# Substitutions in a nanobody designed against a Kitasatospora serine protease

The target is a serine protease from Kitasatospora: MAAGAAALALMTAMLPAAADGSAGRRAFTDRTDGEFQRDCLAAVNAYRAEHQVPPLTVDPTVVDYAKSRAQQVSRPNGFNSDGLARGYGETLSRSSTAGEGTYTPDTCRDAVDSWYEGSAHYDYAKPGFSRETGSFTQLVWKSTTKLGCARVGGLRDGGPDSEGFSWSDTYIVCDFTPRGNLTTDPQNPTKAYRDNVLPPRP

The starting binder is a nanobody of 117 residues: QWQLVESGGGLVQAGGSLRLSCTASGFISIIAAMGWYRQTAGNEREWVAFIARDGTAEYADSVKGRFTISRDNAKNTVYLQMNSLKPEDTAVYYCAARDRYTLELSWGQGTPVTVSS

The predicted pose of the binder on its target:
């Protein structure tokens, strides 16, 4: 009995059902560059070091995949795991920042920090998946080796709001290979989590 | 979650000044913008001034040039310096913060300001 059912998209656990202001808008601009990718890698690997697991490396194929995912998840009703390829783990962030008419995106560190918040709710004595902790467990999944992240975003249509702000909407996707949050032994469903989600340094 | 605590309200004569403060505690990185609304009896809360994470400040027309909003990141505190106060500035002033992920507002307890003529 193969344990093929455990790879879950984790994006919906981190975001409530908030309006993203995307109704009727065209696709957001790709905002992925080398500085963004380095920021993602540094933020993820800092948490992995705290949990005593090997660092990830950026893989250009995973980056390209994350770019396609960022385009999809930023579309109306697209902020979910629909269409995620089976071999990828994924974390998603959707956020808004206020400013004065210049696109001011969230950083990858902002997104990674928000994904890590699930660590406060993870019970190492009862390892496993939950929507609240799933982004955290993917970040620190020991057997994952490769990372690729993408960002899309732009200024919200319609100009300044009633409080005088222009809003920047930002979507950040990180994809991970080999995927985490996977059950490898259906007779022992917590084993993969015990082996791959290690506690932080004392 | 975070909490918002206001202080600095009180009674002041017209033409005078007050400084309100609002300190955020908890996980403050989720705040996209924060500032003040105010409310007079029988009316809905009225936006006064907000400051974004990057320091961009915006003001209602009724207070431009008289009120200044600023932030002290080390103290997680936002200040509203209110100068040249008028009796029509009398209100309960509420600190408010906007969540960067949900865009919902959260509110402090309110601090009364009375400007006597």
């Amino acid at each position: 009995m193969a344990a093929g059912a455990a790879a879950l998209a984790l994006m919906t656990a981190m975001l409530p059902a908030a309006a993203d202001g995307s109704a009727g808008r065209r696709a957001f601009t790709d905002r992925t560059d080398g500085e963004f990718q380095r920021d993602c890698l540094a933020a993820v690997n800092a948490y992995r070091a705290e949990h005593q697991v090997p660092p990830l490396t950026v893989d250009p194929t995973v980056v390209d995949y994350a770019k396609s995912r960022a385009q999809q998840v930023s579309r109306p009703n697209g902020f979910n795991s629909d269409g995620l390829a089976r071999g990828y783990g994924e974390t998603l962030s959707r956020s808004s920042t206020a400013g004065e008419g210049t696109y001011t995106p969230d950083t990858c560190r902002d997104a990674v920090d928000s994904w890590y918040e699930g660590s406060a709710h993870y019970d190492y004595a009862k390892p496993g998946f939950s929507r609240e902790t799933g982004s955290f467990t993917q970040l620190v999944w020991k057997s994952t080796t490769k990372l690729g992240c993408a960002r899309v975003g732009g200024l919200r249509d319609g100009g300044p709001d009633s409080e005088g702000f222009s809003w920047s909407d930002t979507y950040i996707v990180c994809d991970f290979t080999p995927r985490g949050n996977l059950t490898t032994d259906p007779q022992n469903p917590t084993k993969a989590y015990r082996d791959n989600v290690l506690p932080p340094r004392p | 979650q975070w909490q918002l605590v206001e202080s600095g309200g009180g009674l002041v004569q017209a033409g005078g000044s007050l400084r309100l403060s609002c300190t955020a505690s908890g996980f403050i990185s989720i705040i996209a913008a924060m500032g003040w609304y105010r409310q007079t009896a029988g009316n809905e809360r009225e936006w006064v001034a907000f400051i974004a994470r990057d320091g961009t400040a915006e003001y209602a027309d009724s207070v431009k040039g008289r009120f200044t909003i600023s932030r002290d990141n080390a103290k997680n505190t936002v200040y509203l310096q209110m100068n040249s106060l008028k009796p029509e500035d009398t209100a309960v002033y509420y600190c408010a913060a906007r969540d960067r992920y949900t865009l919902e507002l959260s509110w402090g307890q309110g601090t009364p300001v009375t400007v006597s003529s």

The site centers on the target's strand from S93 to G99 and on W167, another strand residue. Loops supply the aromatic F165 and the acidic E100, D106 and E163, while the helical residues D110 and E117 add more negative charge. Numbering runs sequentially along each chain rather than following an antibody scheme. None of these binders was made or assayed, so all structures and outcomes are predictions.

Trial 1. T102→V, in the binder's CDR3, is predicted to destabilize the complex. Threonine rests against target P16, whereas the valine variant cannot be placed reliably. The two side chains are close in size, which suggests that the hydroxyl matters, although no contact shows why. The starting design remains the current lead.

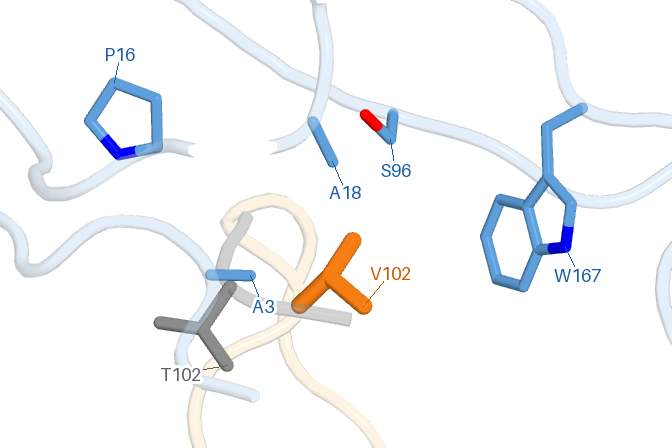
T102→V near target P16, S96 and W167, with the old side chain in gray, the new one in orange and target residues in blue. In every panel, a dashed line is a polar contact in that particular model; the discussion ignores those that don't recur across predictions.

Trial 2. R98→I, also in CDR3, is predicted to destabilize the complex severely. Arginine forms a salt bridge with target E163 and lies against target W167. Isoleucine has neither its charge nor its reach, which may be why the variant has no dependable binding pose.

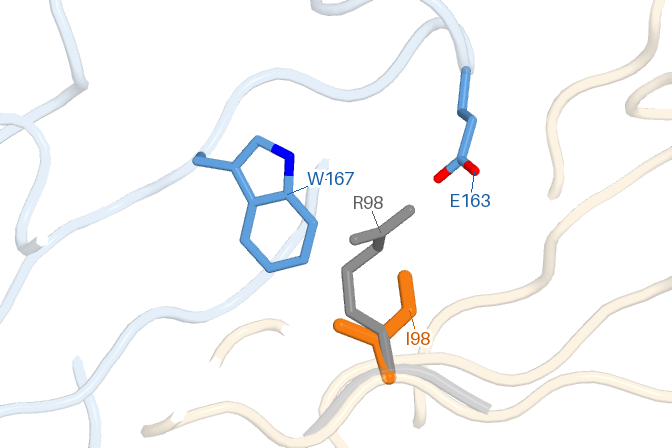
R98→I, overlaid on the earlier design's pose, with target E163 and W167.

Trial 3. R100→K in CDR3 is predicted to stabilize the complex and becomes part of the current lead. Lysine keeps arginine's salt bridges to target D106 and D110, along with the backbone-to-backbone hydrogen bond to target S96. It also packs against target S95 and D106, so the slimmer cation may fit this acidic patch more snugly.

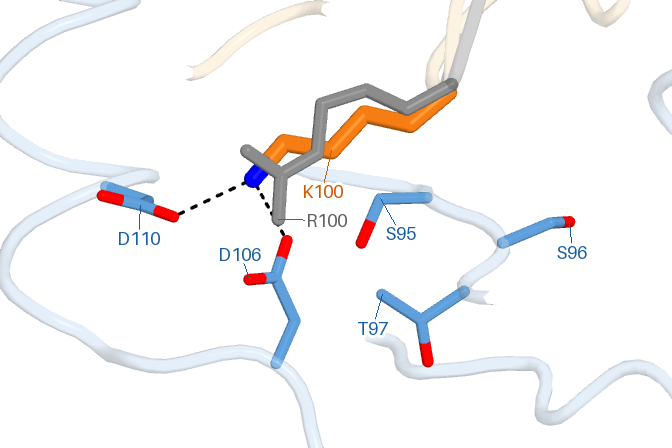
R100→K with target S95, S96, D106 and D110.

Trial 4. F27→P in CDR1 leaves predicted stability about the same, and F27 stays. Phenylalanine touches target E117, while proline finds no lasting partner. That contact appears to contribute little.

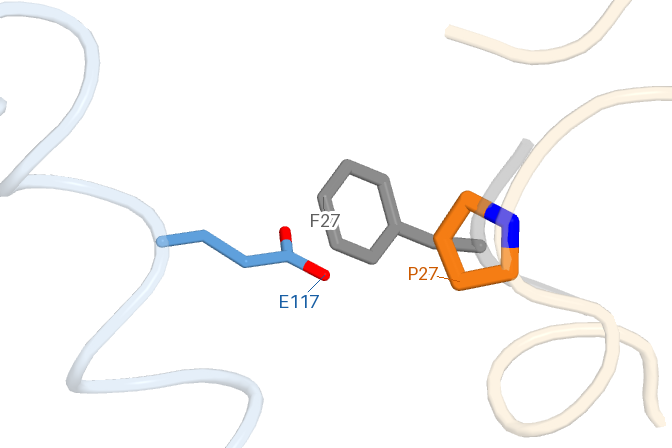
F27→P with target E117.

Trial 5. F50→L in CDR2 is predicted to destabilize the complex and is dropped. Both side chains meet target E163 and F165, but the variant loses the contact between binder A33 and target F165. A broad aromatic ring probably fills this space better than leucine does.

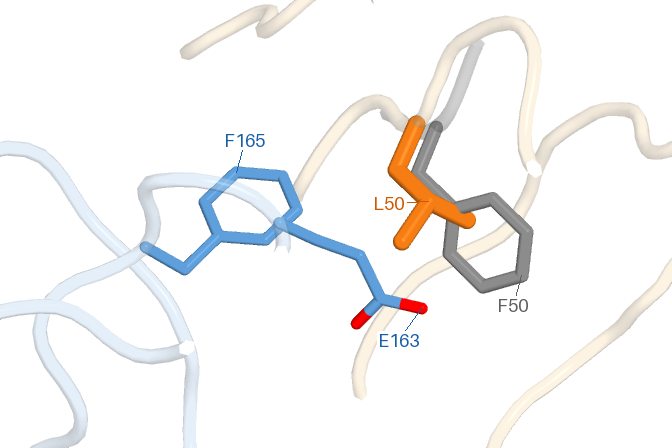
F50→L beside target E163 and F165.

Trial 6. For K100→L, the prediction is a large destabilization. Lysine pairs with target D106 and D110, and with leucine no reliable docking arrangement emerges. A hydrocarbon side chain cannot compensate two carboxylates, the likely source of the penalty.

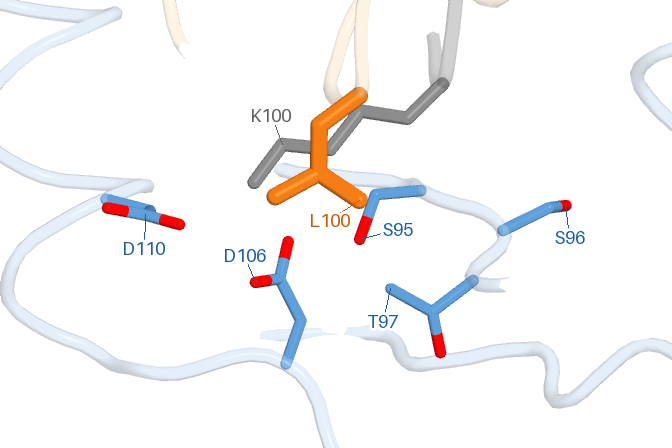
K100→L, overlaid on the earlier design's pose, with target S96, D106 and D110.

Trial 7. E58→R in CDR2 is predicted to stabilize the complex greatly and is carried forward. Arginine retains glutamate's packing against target G164 and F165 and adds a hydrogen bond to the G164 backbone. Reversing the charge plausibly helps too, with target E100 and E163 nearby. Elsewhere, binder L103 gains a contact with target P16, and binder A33 parts from target F165. Target E163 loses its hydrogen bond to binder Y37 and its salt bridge to binder R98, so a design can improve even while giving up polar contacts.

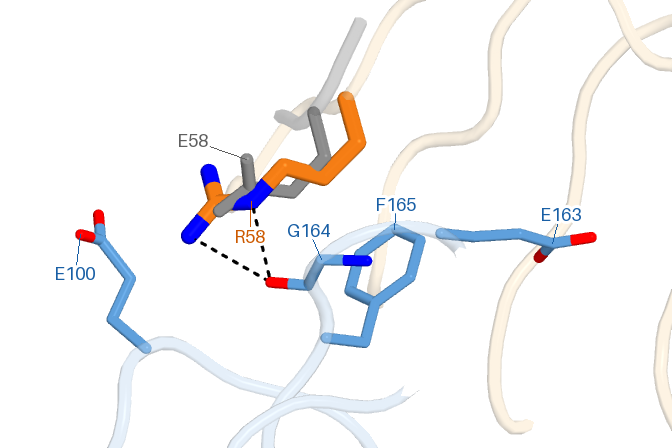
E58→R with target E100, E163, G164 and F165.

Trial 8. R98→I, now alongside R58, is predicted to destabilize the complex. In the current lead, R98 lies against target W167 without the salt bridge, and isoleucine only grazes target W167 and L10. Binder A32 also loses W167, among other losses that new hydrogen bonds from binder T56 and Y101 evidently do not offset. The penalty is smaller than in trial 2, perhaps because there is no salt bridge left to lose here.

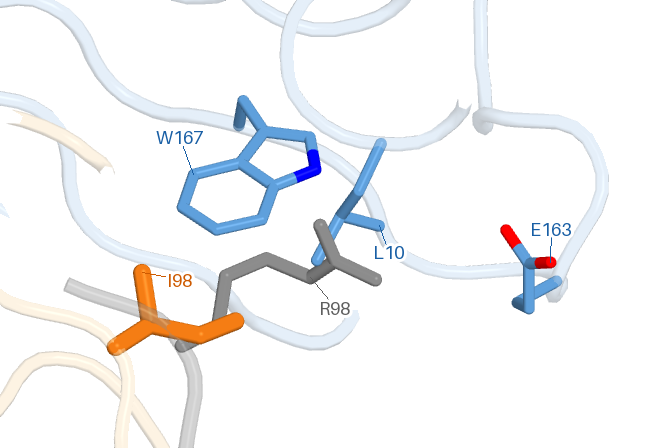
R98→I with target L10, E163 and W167.

Trial 9. With K100→T, the complex is predicted to be destabilized. Threonine keeps the backbone pairing with target S96 and adds another hydrogen bond to that backbone, but both of lysine's salt bridges disappear. The nanobody shifts, its R53 pairs with target D106, and its F27 and L103 lose contacts. The new bonds seem a poor replacement for a positive charge at position 100.

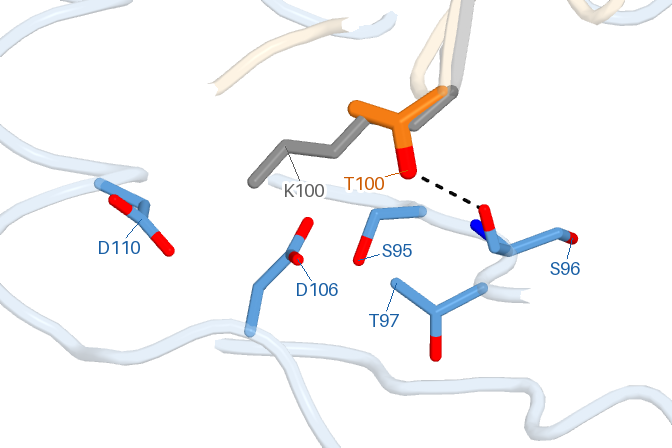
K100→T with target S95, S96, D106 and D110.

Trial 10. Y101→L in CDR3 is predicted to destabilize the complex sharply. In the current lead, tyrosine sits against target S95 and S114 and hydrogen-bonds to the backbone of target D110. Leucine keeps only S95 of these and makes a backbone hydrogen bond to target M14. Binder Y37 and R98 regain their bonds to target E163, but tyrosine's ring and hydroxyl appear to be worth much more.

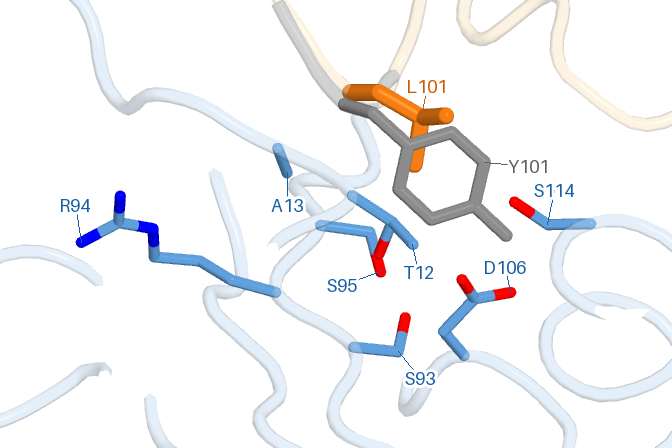
Y101→L with target S93, R94, S95, D106 and S114.

Trial 11. R98→N has a destabilizing predicted effect. Asparagine gives up arginine's contact with target W167 and merely brushes target M11. The binder moves, and its L103 leaves target P16. This polar side chain is probably too short to stand in for arginine.

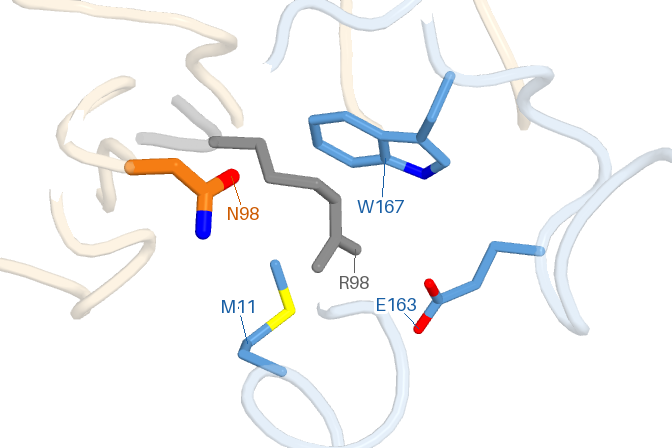
R98→N with target M11, E163 and W167.

Trial 12. L103→T in CDR3 is predicted to destabilize the complex. Leucine nestles among target L15, P16 and W167, whereas threonine makes only a glancing contact with target S96. Lost hydrophobic packing is the likely cost, and it is not repaid when binder Y37 and R98 reconnect with target E163 and binder T56 hydrogen-bonds to target E100.

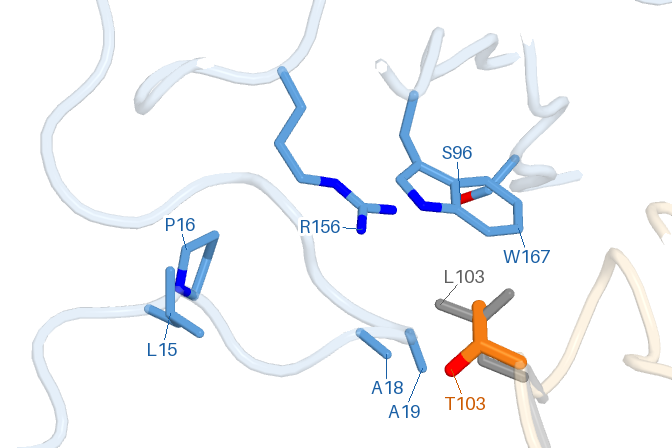
L103→T with target L15, P16, S96 and W167.

Trial 13. A33→N in CDR1 is predicted to stabilize the complex, and it joins K100 and R58 in the current lead. Alanine has no consistent target contact by this stage, while the longer asparagine reaches target A98. Binder W47, in the framework, also gains a hydrogen bond to target E163. Together these may outweigh the contacts lost by binder F27 with target S114 and by binder L103 with target P16.

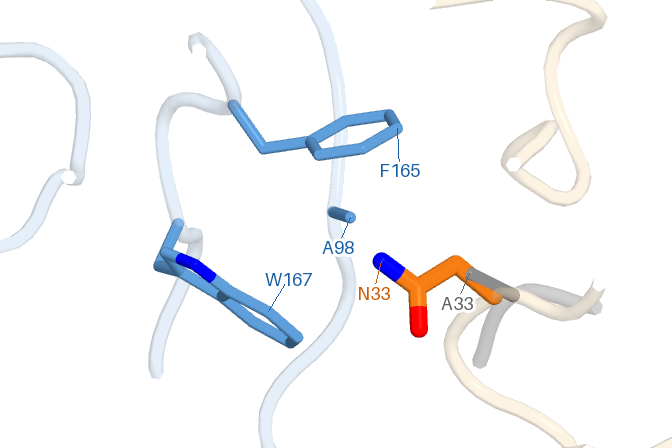
A33→N with target A98, F165 and W167.

Trial 14. The substitution R98→M is predicted to destabilize the complex. Methionine lies against target W167 just as arginine does. Binder K100 trades packing on target D106 for T97, and binder Y101 even gains hydrogen bonds, so the contacts do not readily explain the result. Arginine's charge may help near this acidic surface even without a salt bridge.

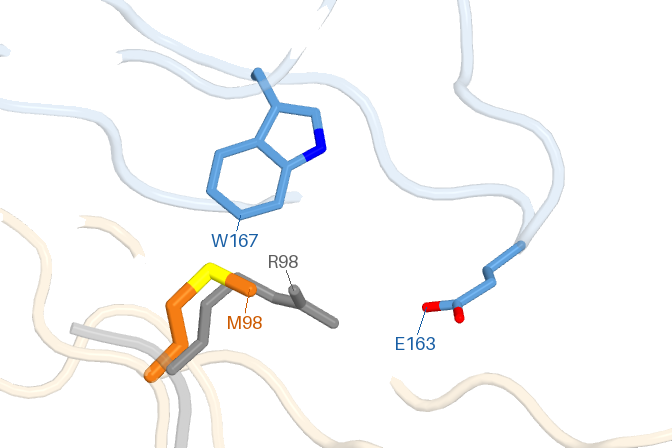
R98→M with target E163 and W167.

Trial 15. K100→L, this time with R58 and N33 present, is predicted to destabilize the complex heavily. As in trial 6, replacing the lysine that bridges target D106 and D110 leaves no trustworthy pose. The gains elsewhere apparently do not make this anchor dispensable.

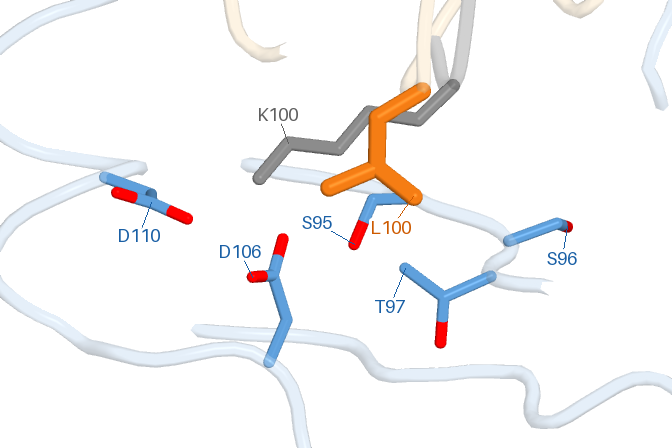
K100→L, superimposed on the earlier design's pose, with target S95, S96, D106 and D110.

The best design overall comes from trial 13 and carries A33→N, E58→R and R100→K: QWQLVESGGGLVQAGGSLRLSCTASGFISIIANMGWYRQTAGNEREWVAFIARDGTARYADSVKGRFTISRDNAKNTVYLQMNSLKPEDTAVYYCAARDKYTLELSWGQGTPVTVSS

Its interface is modelled with confidence, and its complex is predicted to be far more stable than that of the starting design.

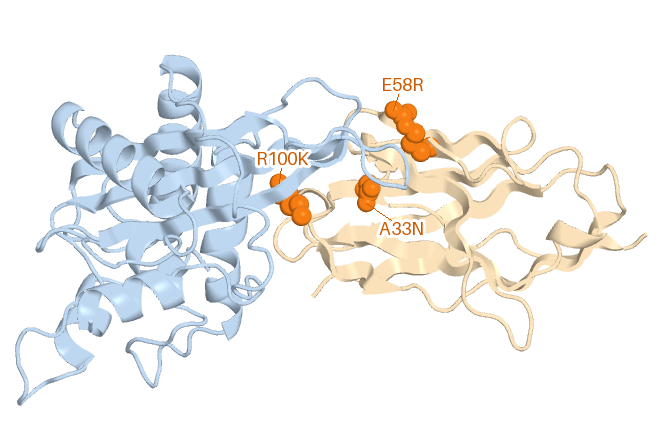
The whole final complex, with the target in pale blue, the binder in pale orange and the side chains of binder N33, R58 and K100 as orange spheres.

Against this target, the predictions favor positive charge at three binder positions. Position 100 pairs with target D106 and D110 while its backbone bonds to target S96, and lysine does better there than arginine. At 58, arginine is much preferred to glutamate and reaches the backbone of target G164. At 98, beside target W167, arginine beats isoleucine, asparagine and methionine.

Around those charges, the predictions favor side chains large enough to pack well: Y101 spanning the target's strand and helix, F50 on target F165, L103 on target W167 and N33 on target A98. Binder position 27 tolerates proline. The changes to avoid are removing the charge at 98 or 100, replacing the rings at 50 or 101 with leucine, shrinking L103 to threonine and exchanging T102 for valine.